# A minibinder at the surface of endonuclease V

The target is Endonuclease V from Burkholderiales, possibly a single domain of it: MILITDVCYSGDSACAAGVIFESWESNVVIERLTAKVDGLTSYIPGKFYLRELPCILELLKHVEYPLECIVVDGYVTLGADERPGLGMRLWQHLDGKVPVIGVAKTKFLGTPEDAEILRGDSSKPLFVTAAGIDLESAKNNIIKMSGKFRIPDLIKAADRLSRDPADL

The starting design is a 69-residue minibinder: QKFAEIRFKGFKSAADYLKVIAEIGNLMGSSDLLFRLDDAVEKIEKNPNDPKVLKQAEADIKKIVKEDQ

In silico complex, binder last:
Amino acid sequence: MILITDVCYSGDSACAAGVIFESWESNVVIERLTAKVDGLTSYIPGKFYLRELPCILELLKHVEYPLECIVVDGYVTLGADERPGLGMRLWQHLDGKVPVIGVAKTKFLGTPEDAEILRGDSSKPLFVTAAGIDLESAKNNIIKMSGKFRIPDLIKAADRLSRDPADL
Amino acid sequence: QKFAEIRFKGFKSAADYLKVIAEIGNLMGSSDLLFRLDDAVEKIEKNPNDPKVLKQAEADIKKIVKEDQ
Repeated sequence: MILITDVCYSGDSACAAGVIFESWESNVVIERLTAKVDGLTSYIPGKFYLRELPCILELLKHVEYPLECIVVDGYVTLGADERPGLGMRLWQHLDGKVPVIGVAKTKFLGTPEDAEILRGDSSKPLFVTAAGIDLESAKNNIIKMSGKFRIPDLIKAADRLSRDPADL
Repeated sequence: QKFAEIRFKGFKSAADYLKVIAEIGNLMGSSDLLFRLDDAVEKIEKNPNDPKVLKQAEADIKKIVKEDQ
């Protein structure tokens, strides 16, 4: 099973959303999950993972499937120096047992060109980073995801779910 | 609108811009916008004394706040 995650914030609270599916090319959602997290710490500049990682970990408590991969909104490694980002911290927290792929919509300073993928007819790249899986395999998995446009359909589905969990 | 008008008058140092970033980050609703604040922090911290970098940081912050609305 593959899990896509996204988080929507309101004050010191958040809704973490998860979309579970079986194969990278599938457009069939097996399960939709949400978790509300309250009492989040304040945003610390340069360290947004301190707000988001607890949200993803709370969501994971509700996952009853063995996971072969987790997709996060953002980076596993940051810049050319490969500083740990959100996805690396998640991967380390899980003791390296589950590969993590980061898919970002915006370039972080110094991101190498080999992180870039193009989807559909878009000239605007997505940025892929990974832990526990080689980068080219991670990129190919995101490229082949269902959808005609820049953003894969199921990544959009996770974003919508985090914003509107009552629509489940 | 909580950030309809951000005043940068008198801002001279990286610390001034980082303080504003800390304040607005608590009001962002999406991971993407929070991530873009972290990118702005990275740019400031790599060249904290460069006036061109700080001026660009001001523009980036204004754009992020506008897009949150």

On the target, the site includes strand residues V7 and Y9, a loop carrying Y43, P45 and G46, helical F48 and E52, and another loop carrying T106, F108 and L109. The binder meets it with helix 1, helix 2 and the loop connecting them.

Every structure and outcome here reflects what a structure prediction model makes of the interface, and none comes from an experiment. Each design alters the baseline, meaning the best binder so far, and is compared with it. All changes are to binder residues.

## Helix 1 and the binder's loops

Design 1 makes the change A22S in helix 1 and performs about as well as the baseline in silico. Alanine rests against the target's P45, and serine does the same. The added hydroxyl finds no hydrogen-bond partner on the target, so it seems to be tolerated without adding anything. A22 stays.

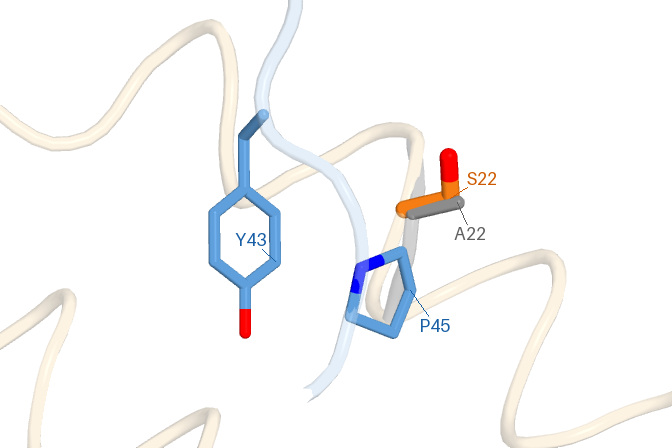
A22S beside the target's Y43 and P45, with the old side chain in gray, the new one in orange and target residues in blue. These views use one predicted model apiece and draw its polar contacts as dashes; the text follows the consensus of the predictions, so the two can differ.

Design 2 combines F3Y and K9E, with no appreciable effect in silico. Both are loop positions that make no lasting contact with the target before or after, which probably explains why even a charge reversal passes unnoticed. Neither change is kept.

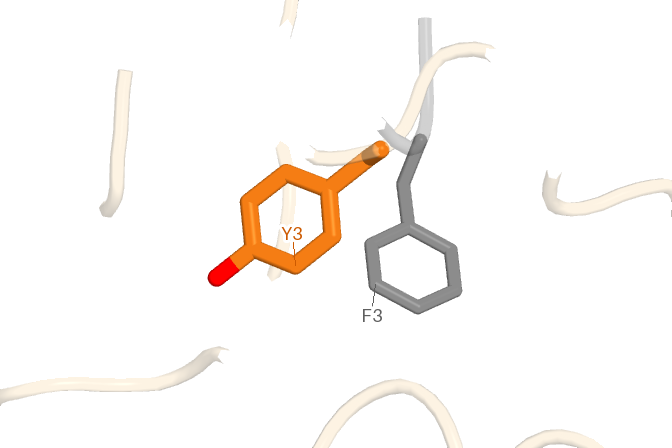
F3Y, with no target residue near enough to draw.

Design 3, G29S in the connecting loop, outperforms the baseline in silico. Glycine and serine both form a backbone-to-backbone hydrogen bond with the target's Y9, but nearby, the binder's S31 gains a hydrogen bond to the target's D6. Serine is less flexible than glycine and may steady the loop as it enters helix 2. G29S joins the baseline.

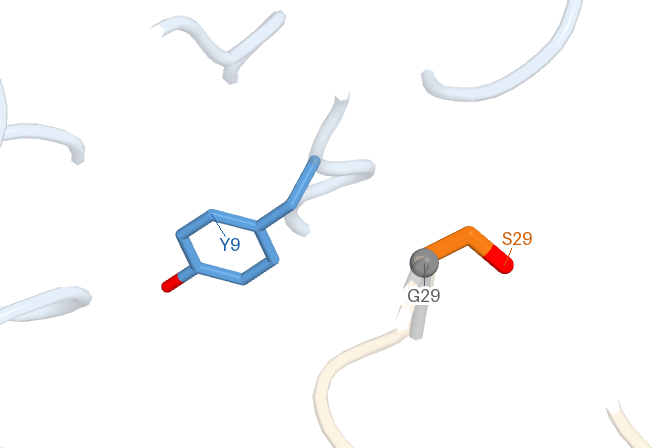
G29S next to the target's Y9.

## Helix 2 and its neighbors

Design 4 introduces V41P, which is expected to hurt badly. Valine in helix 2 lies against the target's P45 and G46; with proline, the binder can no longer be placed reliably. Proline lacks the amide hydrogen that a helix needs, so it plausibly distorts this part of the binding surface. V41 is retained.

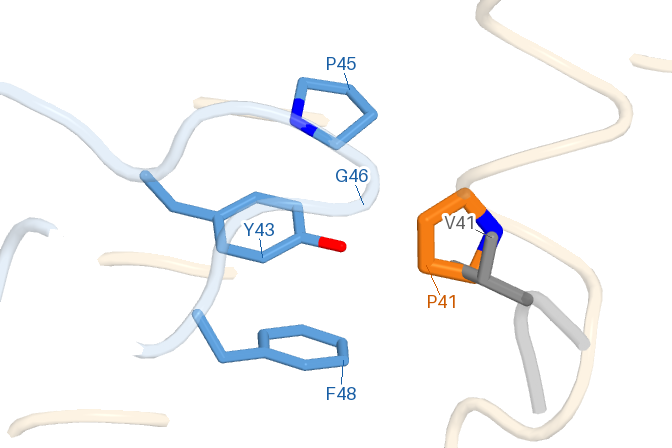
V41P with the target's Y43, P45, G46 and F48.

Design 5 pairs A22I with S31N and underperforms by a wide margin in silico. In the baseline, A22 touches the target's P45, while the binder's S31 hydrogen-bonds to D6, E52 and the V7 backbone and nestles against F48 and D73. The new design has no dependable binding position. Both side chains grow, so crowding is plausible, but either could be responsible. Both changes are dropped.

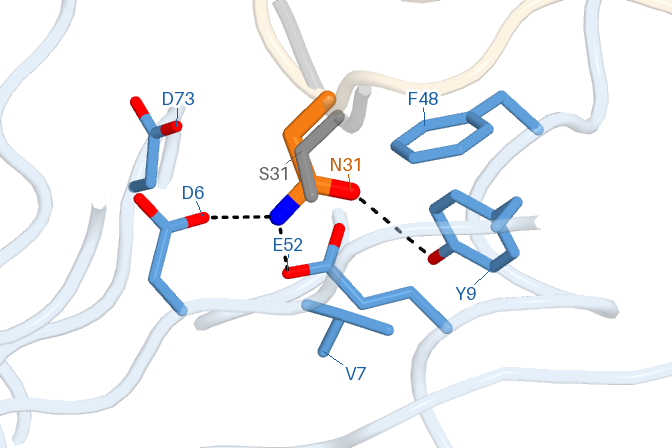
S31N among the target's D6, V7, Y9, F48, E52 and D73.

In design 6, L34F in helix 2 is expected to hurt. Phenylalanine meets the same target aromatics as leucine: Y9, Y43 and F48. However, the binder's I21 loses its contact with Y43. The larger, stiffer ring may hold the neighboring helix away from the target. Leucine remains for this round.

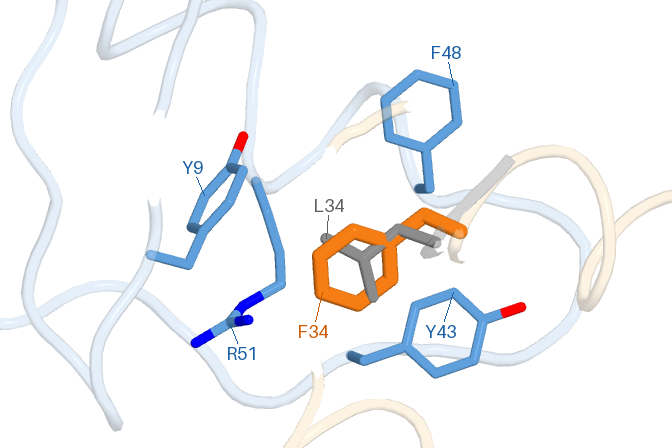
L34F with the target's Y9, Y43, F48 and R51.

Design 7, with M28Q and L37I, falls far short of the baseline in silico. M28 in the connecting loop only grazes the target's Y9, and L37 in helix 2 leans on Y43. After the changes, the binder's placement is too uncertain to read contacts from. Isoleucine branches closer to the backbone than leucine, and glutamine is more polar than methionine, but their effects cannot be separated. Neither is adopted.

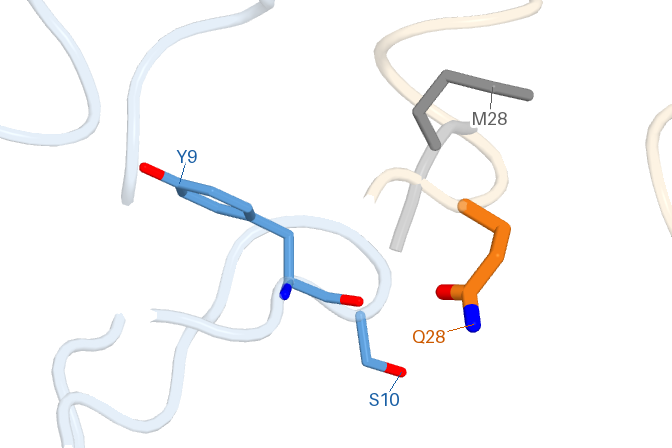
M28Q near the target's Y9 and S10.

Design 8 tests D50S and comes out level in silico. This loop position stays clear of the target with either side chain. Elsewhere, the binder's D32 gains a hydrogen bond to the target's T106, and the binder's S31 loses its bond to D6. So distant a change does not readily explain either shift. The baseline stands.

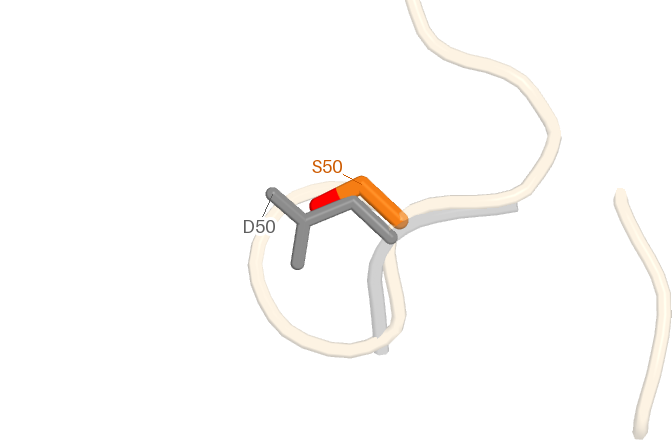
D50S, with no target residue close enough to show.

Design 9 changes adjacent helix 2 residues, L34G and F35N, and outperforms the baseline in silico. Leucine's packing against the target's Y9, Y43 and F48 dwindles to a glancing contact with Y43 and F48. Phenylalanine's packing against Y75, T106 and F108 gives way to a hydrogen bond from asparagine to the D73 backbone. The binder's I21 also leaves Y43 and P45, and its S31 loses the bond to the V7 backbone.

These losses make the result hard to explain from contacts alone. Less bulk may let the helix sit more comfortably, which would fit the L34F result, but neither change is tested alone. Both enter the baseline.

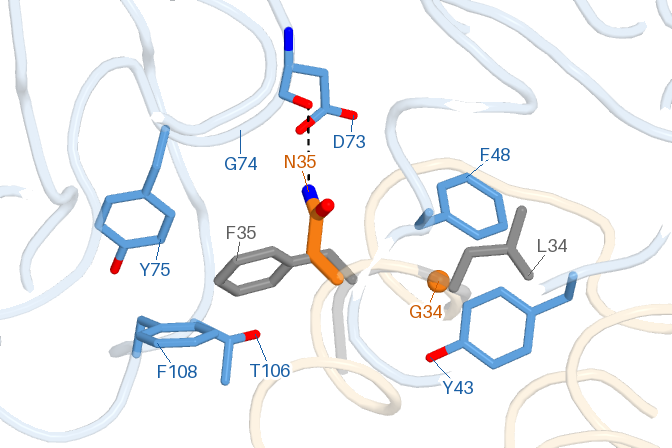
F35N and L34G with the target's Y43, F48, D73, G74, Y75, T106 and F108.

## Around the target's F48 and D73

Design 10 places G25I in helix 1, a change expected to hurt severely. Glycine just brushes the target's Y43, F48 and R51, whereas the isoleucine design finds no convincing position on the target. A residue that comes this close without a side chain probably has little room for a branched one. G25 stays.

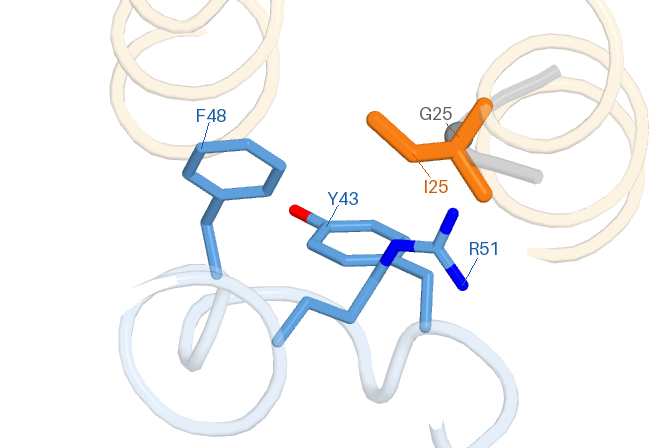
G25I facing the target's Y43, F48 and R51.

Design 11 brings together M28Y and N35Q and underperforms in silico. Tyrosine gives up methionine's faint contact with the target's Y9. Glutamine keeps the hydrogen bond to the D73 backbone, adds one to the Y75 backbone and touches G74, while the binder's S31 loses its bond to D6. Extra contacts at one position do not guarantee a better design, and the cause here is unresolved. The pair is discarded.

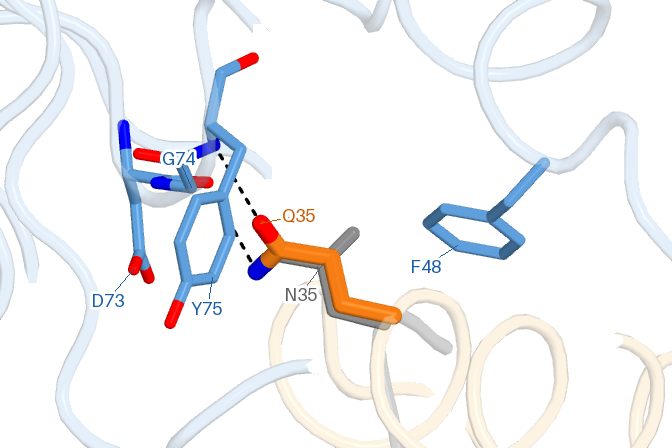
N35Q with the target's F48, D73, G74 and Y75.

Design 12 combines M28V and D39N, which together are expected to help. Where methionine skimmed the target's Y9, valine settles against F48. In helix 2, asparagine keeps aspartate's contact with F108 and its hydrogen bond to the L109 backbone, and adds a bond to the K107 backbone. The binder's S31 loses its bond to D6.

Valine offers a compact nonpolar surface to an aromatic ring, and asparagine can donate hydrogen bonds that charged aspartate cannot. Either could account for the gain, and both are carried forward.

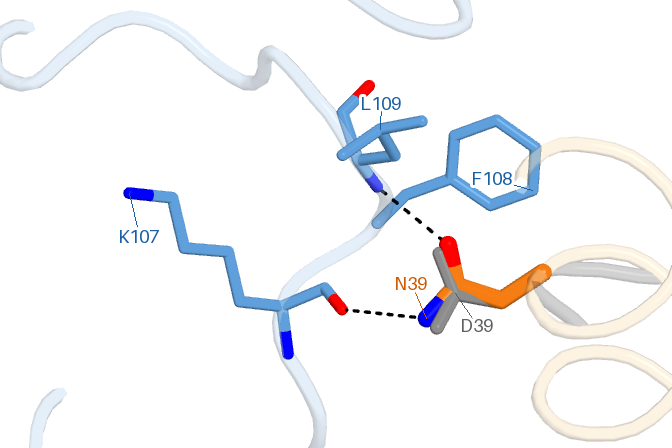
D39N beside the target's K107, F108 and L109.

## The start of helix 2 and the outer loops

With S29P and S31Q, design 13 underperforms in silico. Proline preserves the backbone hydrogen bond to the target's Y9. The binder's S31 bonds to E52 and touches D73; glutamine does both, and also reaches V7 and Y9, hydrogen-bonding to the latter. The contacts reveal no obvious fault, although proline may constrain the loop or glutamine may crowd the site. Both serines stay.

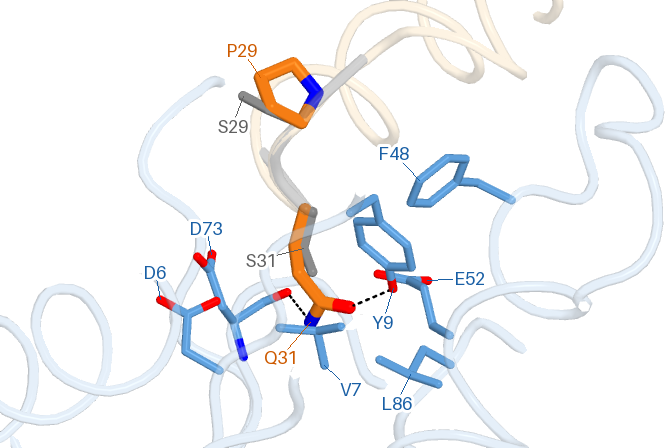
S31Q and S29P with the target's D6, V7, Y9, F48, E52, D73 and L86.

Design 14, carrying N47A and A57V, is expected to make little difference. Position 47 is in a loop and position 57 in helix 3, and neither engages the target in either form. The binder's N39 loses its bond to the target's K107 backbone, which suggests that this bond is dispensable. The baseline is unchanged.

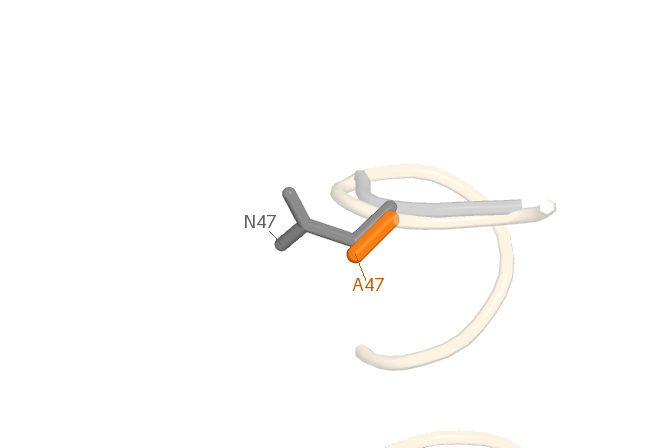
N47A, with no target residue within drawing range.

Design 15 tries N26Q with S31Y, a combination expected to hurt. In helix 1, glutamine keeps asparagine's contact with the target's S42 and its bond to the Y43 backbone, and adds packing against Y43, as does the binder's I21. Tyrosine spreads across F48, E52, D73, G74 and L86 but lacks serine's hydrogen bond to E52.

Meanwhile, the binder's D32 loses a bond to the target's T106, which the baseline now has, and sits near the target's D73. Repulsion between these aspartates may outweigh the added packing. Neither change is kept.

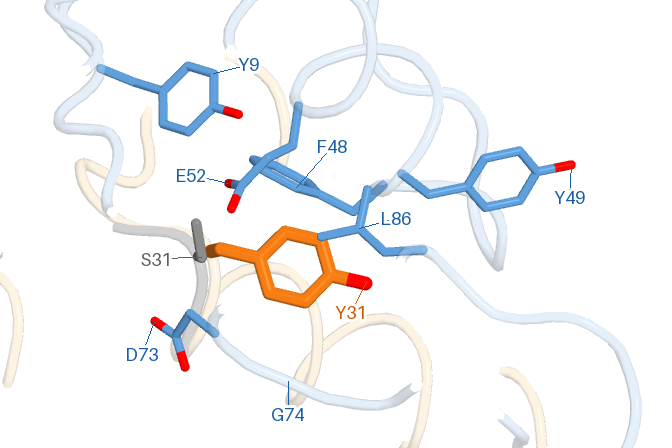
S31Y among the target's Y9, F48, Y49, E52, D73, G74 and L86.

## The two ends of helix 2

Design 16 makes the changes F11L and E42A and outperforms the baseline in silico. Loop position 11 has no stable target contact with either residue. In helix 2, glutamate forms a salt bridge with the target's R83 and touches F108 and L109; alanine retains only the F108 contact. The contacts do not explain the gain. Alanine favors helices, and exposed salt bridges often contribute little, but F11L could also act through the binder's fold. Both join the baseline.

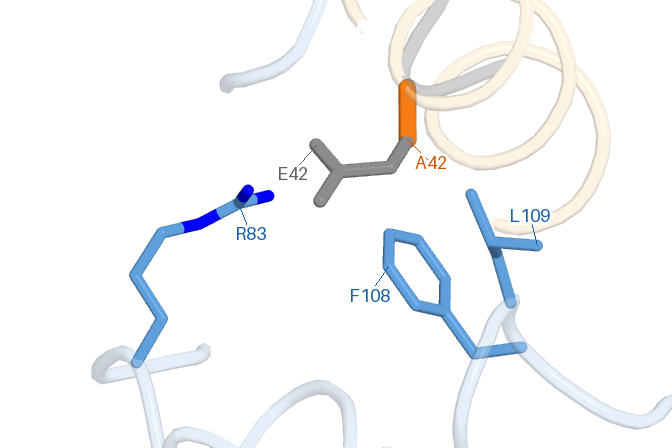
E42A with the target's R83, F108 and L109.

Design 17 puts S29W and S30Y into the connecting loop and underperforms sharply in silico. Tryptophan keeps the backbone bond to the target's Y9. S30 only lightly touches V7, Y9 and F48, whereas tyrosine lies against C8 and R163. The binder's S31 regains bonds to D6 and the V7 backbone, but its D32 again loses T106 and approaches the like-charged D73. The large rings may shift the loop unfavorably. Both are rejected.

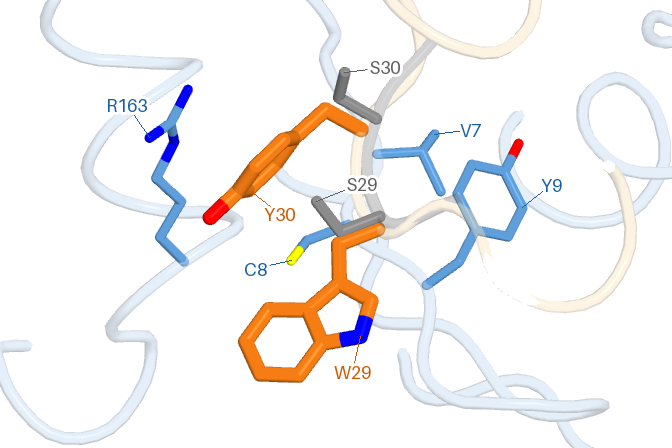
S30Y and S29W with the target's V7, C8, Y9 and R163.

Design 18 trims two side chains with V28A and D32G, and is expected to hurt greatly. Valine's packing against the target's F48 fades to light contact with Y9 and F48. Aspartate's hydrogen bond to T106 disappears, with glycine merely grazing D73. The binder's D38 gains a backbone hydrogen bond with Y43, evidently too little to compensate. Lost packing, the lost bond and a looser start to helix 2 could each contribute. V28 and D32 remain.

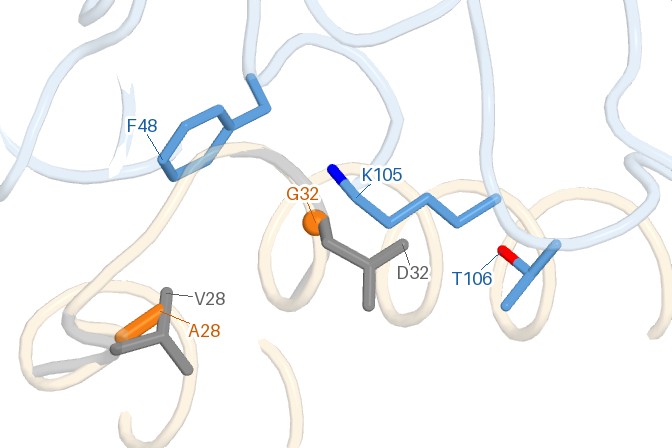
V28A and D32G with the target's F48, K105 and T106.

## The interface as a whole

The best binder is design 16, which carries F11L, M28V, G29S, L34G, F35N, D39N and E42A. It far outperforms the starting design in silico, and its interface is predicted with confidence.

Its sequence is: QKFAEIRFKGLKSAADYLKVIAEIGNLVSSSDLGNRLDNAVAKIEKNPNDPKVLKQAEADIKKIVKEDQ

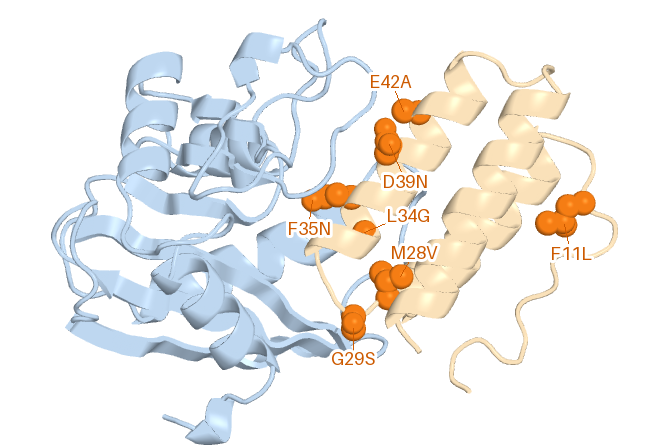
The final complex, with the target in pale blue, the binder in pale orange and side chains that differ from the start as orange spheres.

Against the target's Y43 to F48 stretch, the predictions favor compact nonpolar side chains at the binder's A22, V28, L37 and V41, with glycine at 25. The binder's N26 bonds to the Y43 backbone, and its D38 bonds to Y43 and the backbone of G46, K47 and F48. That arrangement suits an aspartate, although D38 itself is never varied.

Around the connecting loop, they favor small polar residues on the binder: S29 with its backbone paired to the target's Y9, S31 bonded to E52, and D32 bonded to T106 and kept clear of D73. Along helix 2, the binder's R36, N39, A42 and K43 cover the target's T106, F108 and L109. G34 and N35 are favored as a pair over the original hydrophobic residues, though neither holds a steady contact in the final model.

The predictions disfavor proline at binder position 41 and added bulk at 25 or 34. Every design that enlarges S29, S30 or S31 also underperforms, though always with a second change present. On this target, a close fit appears to matter more than additional contacts.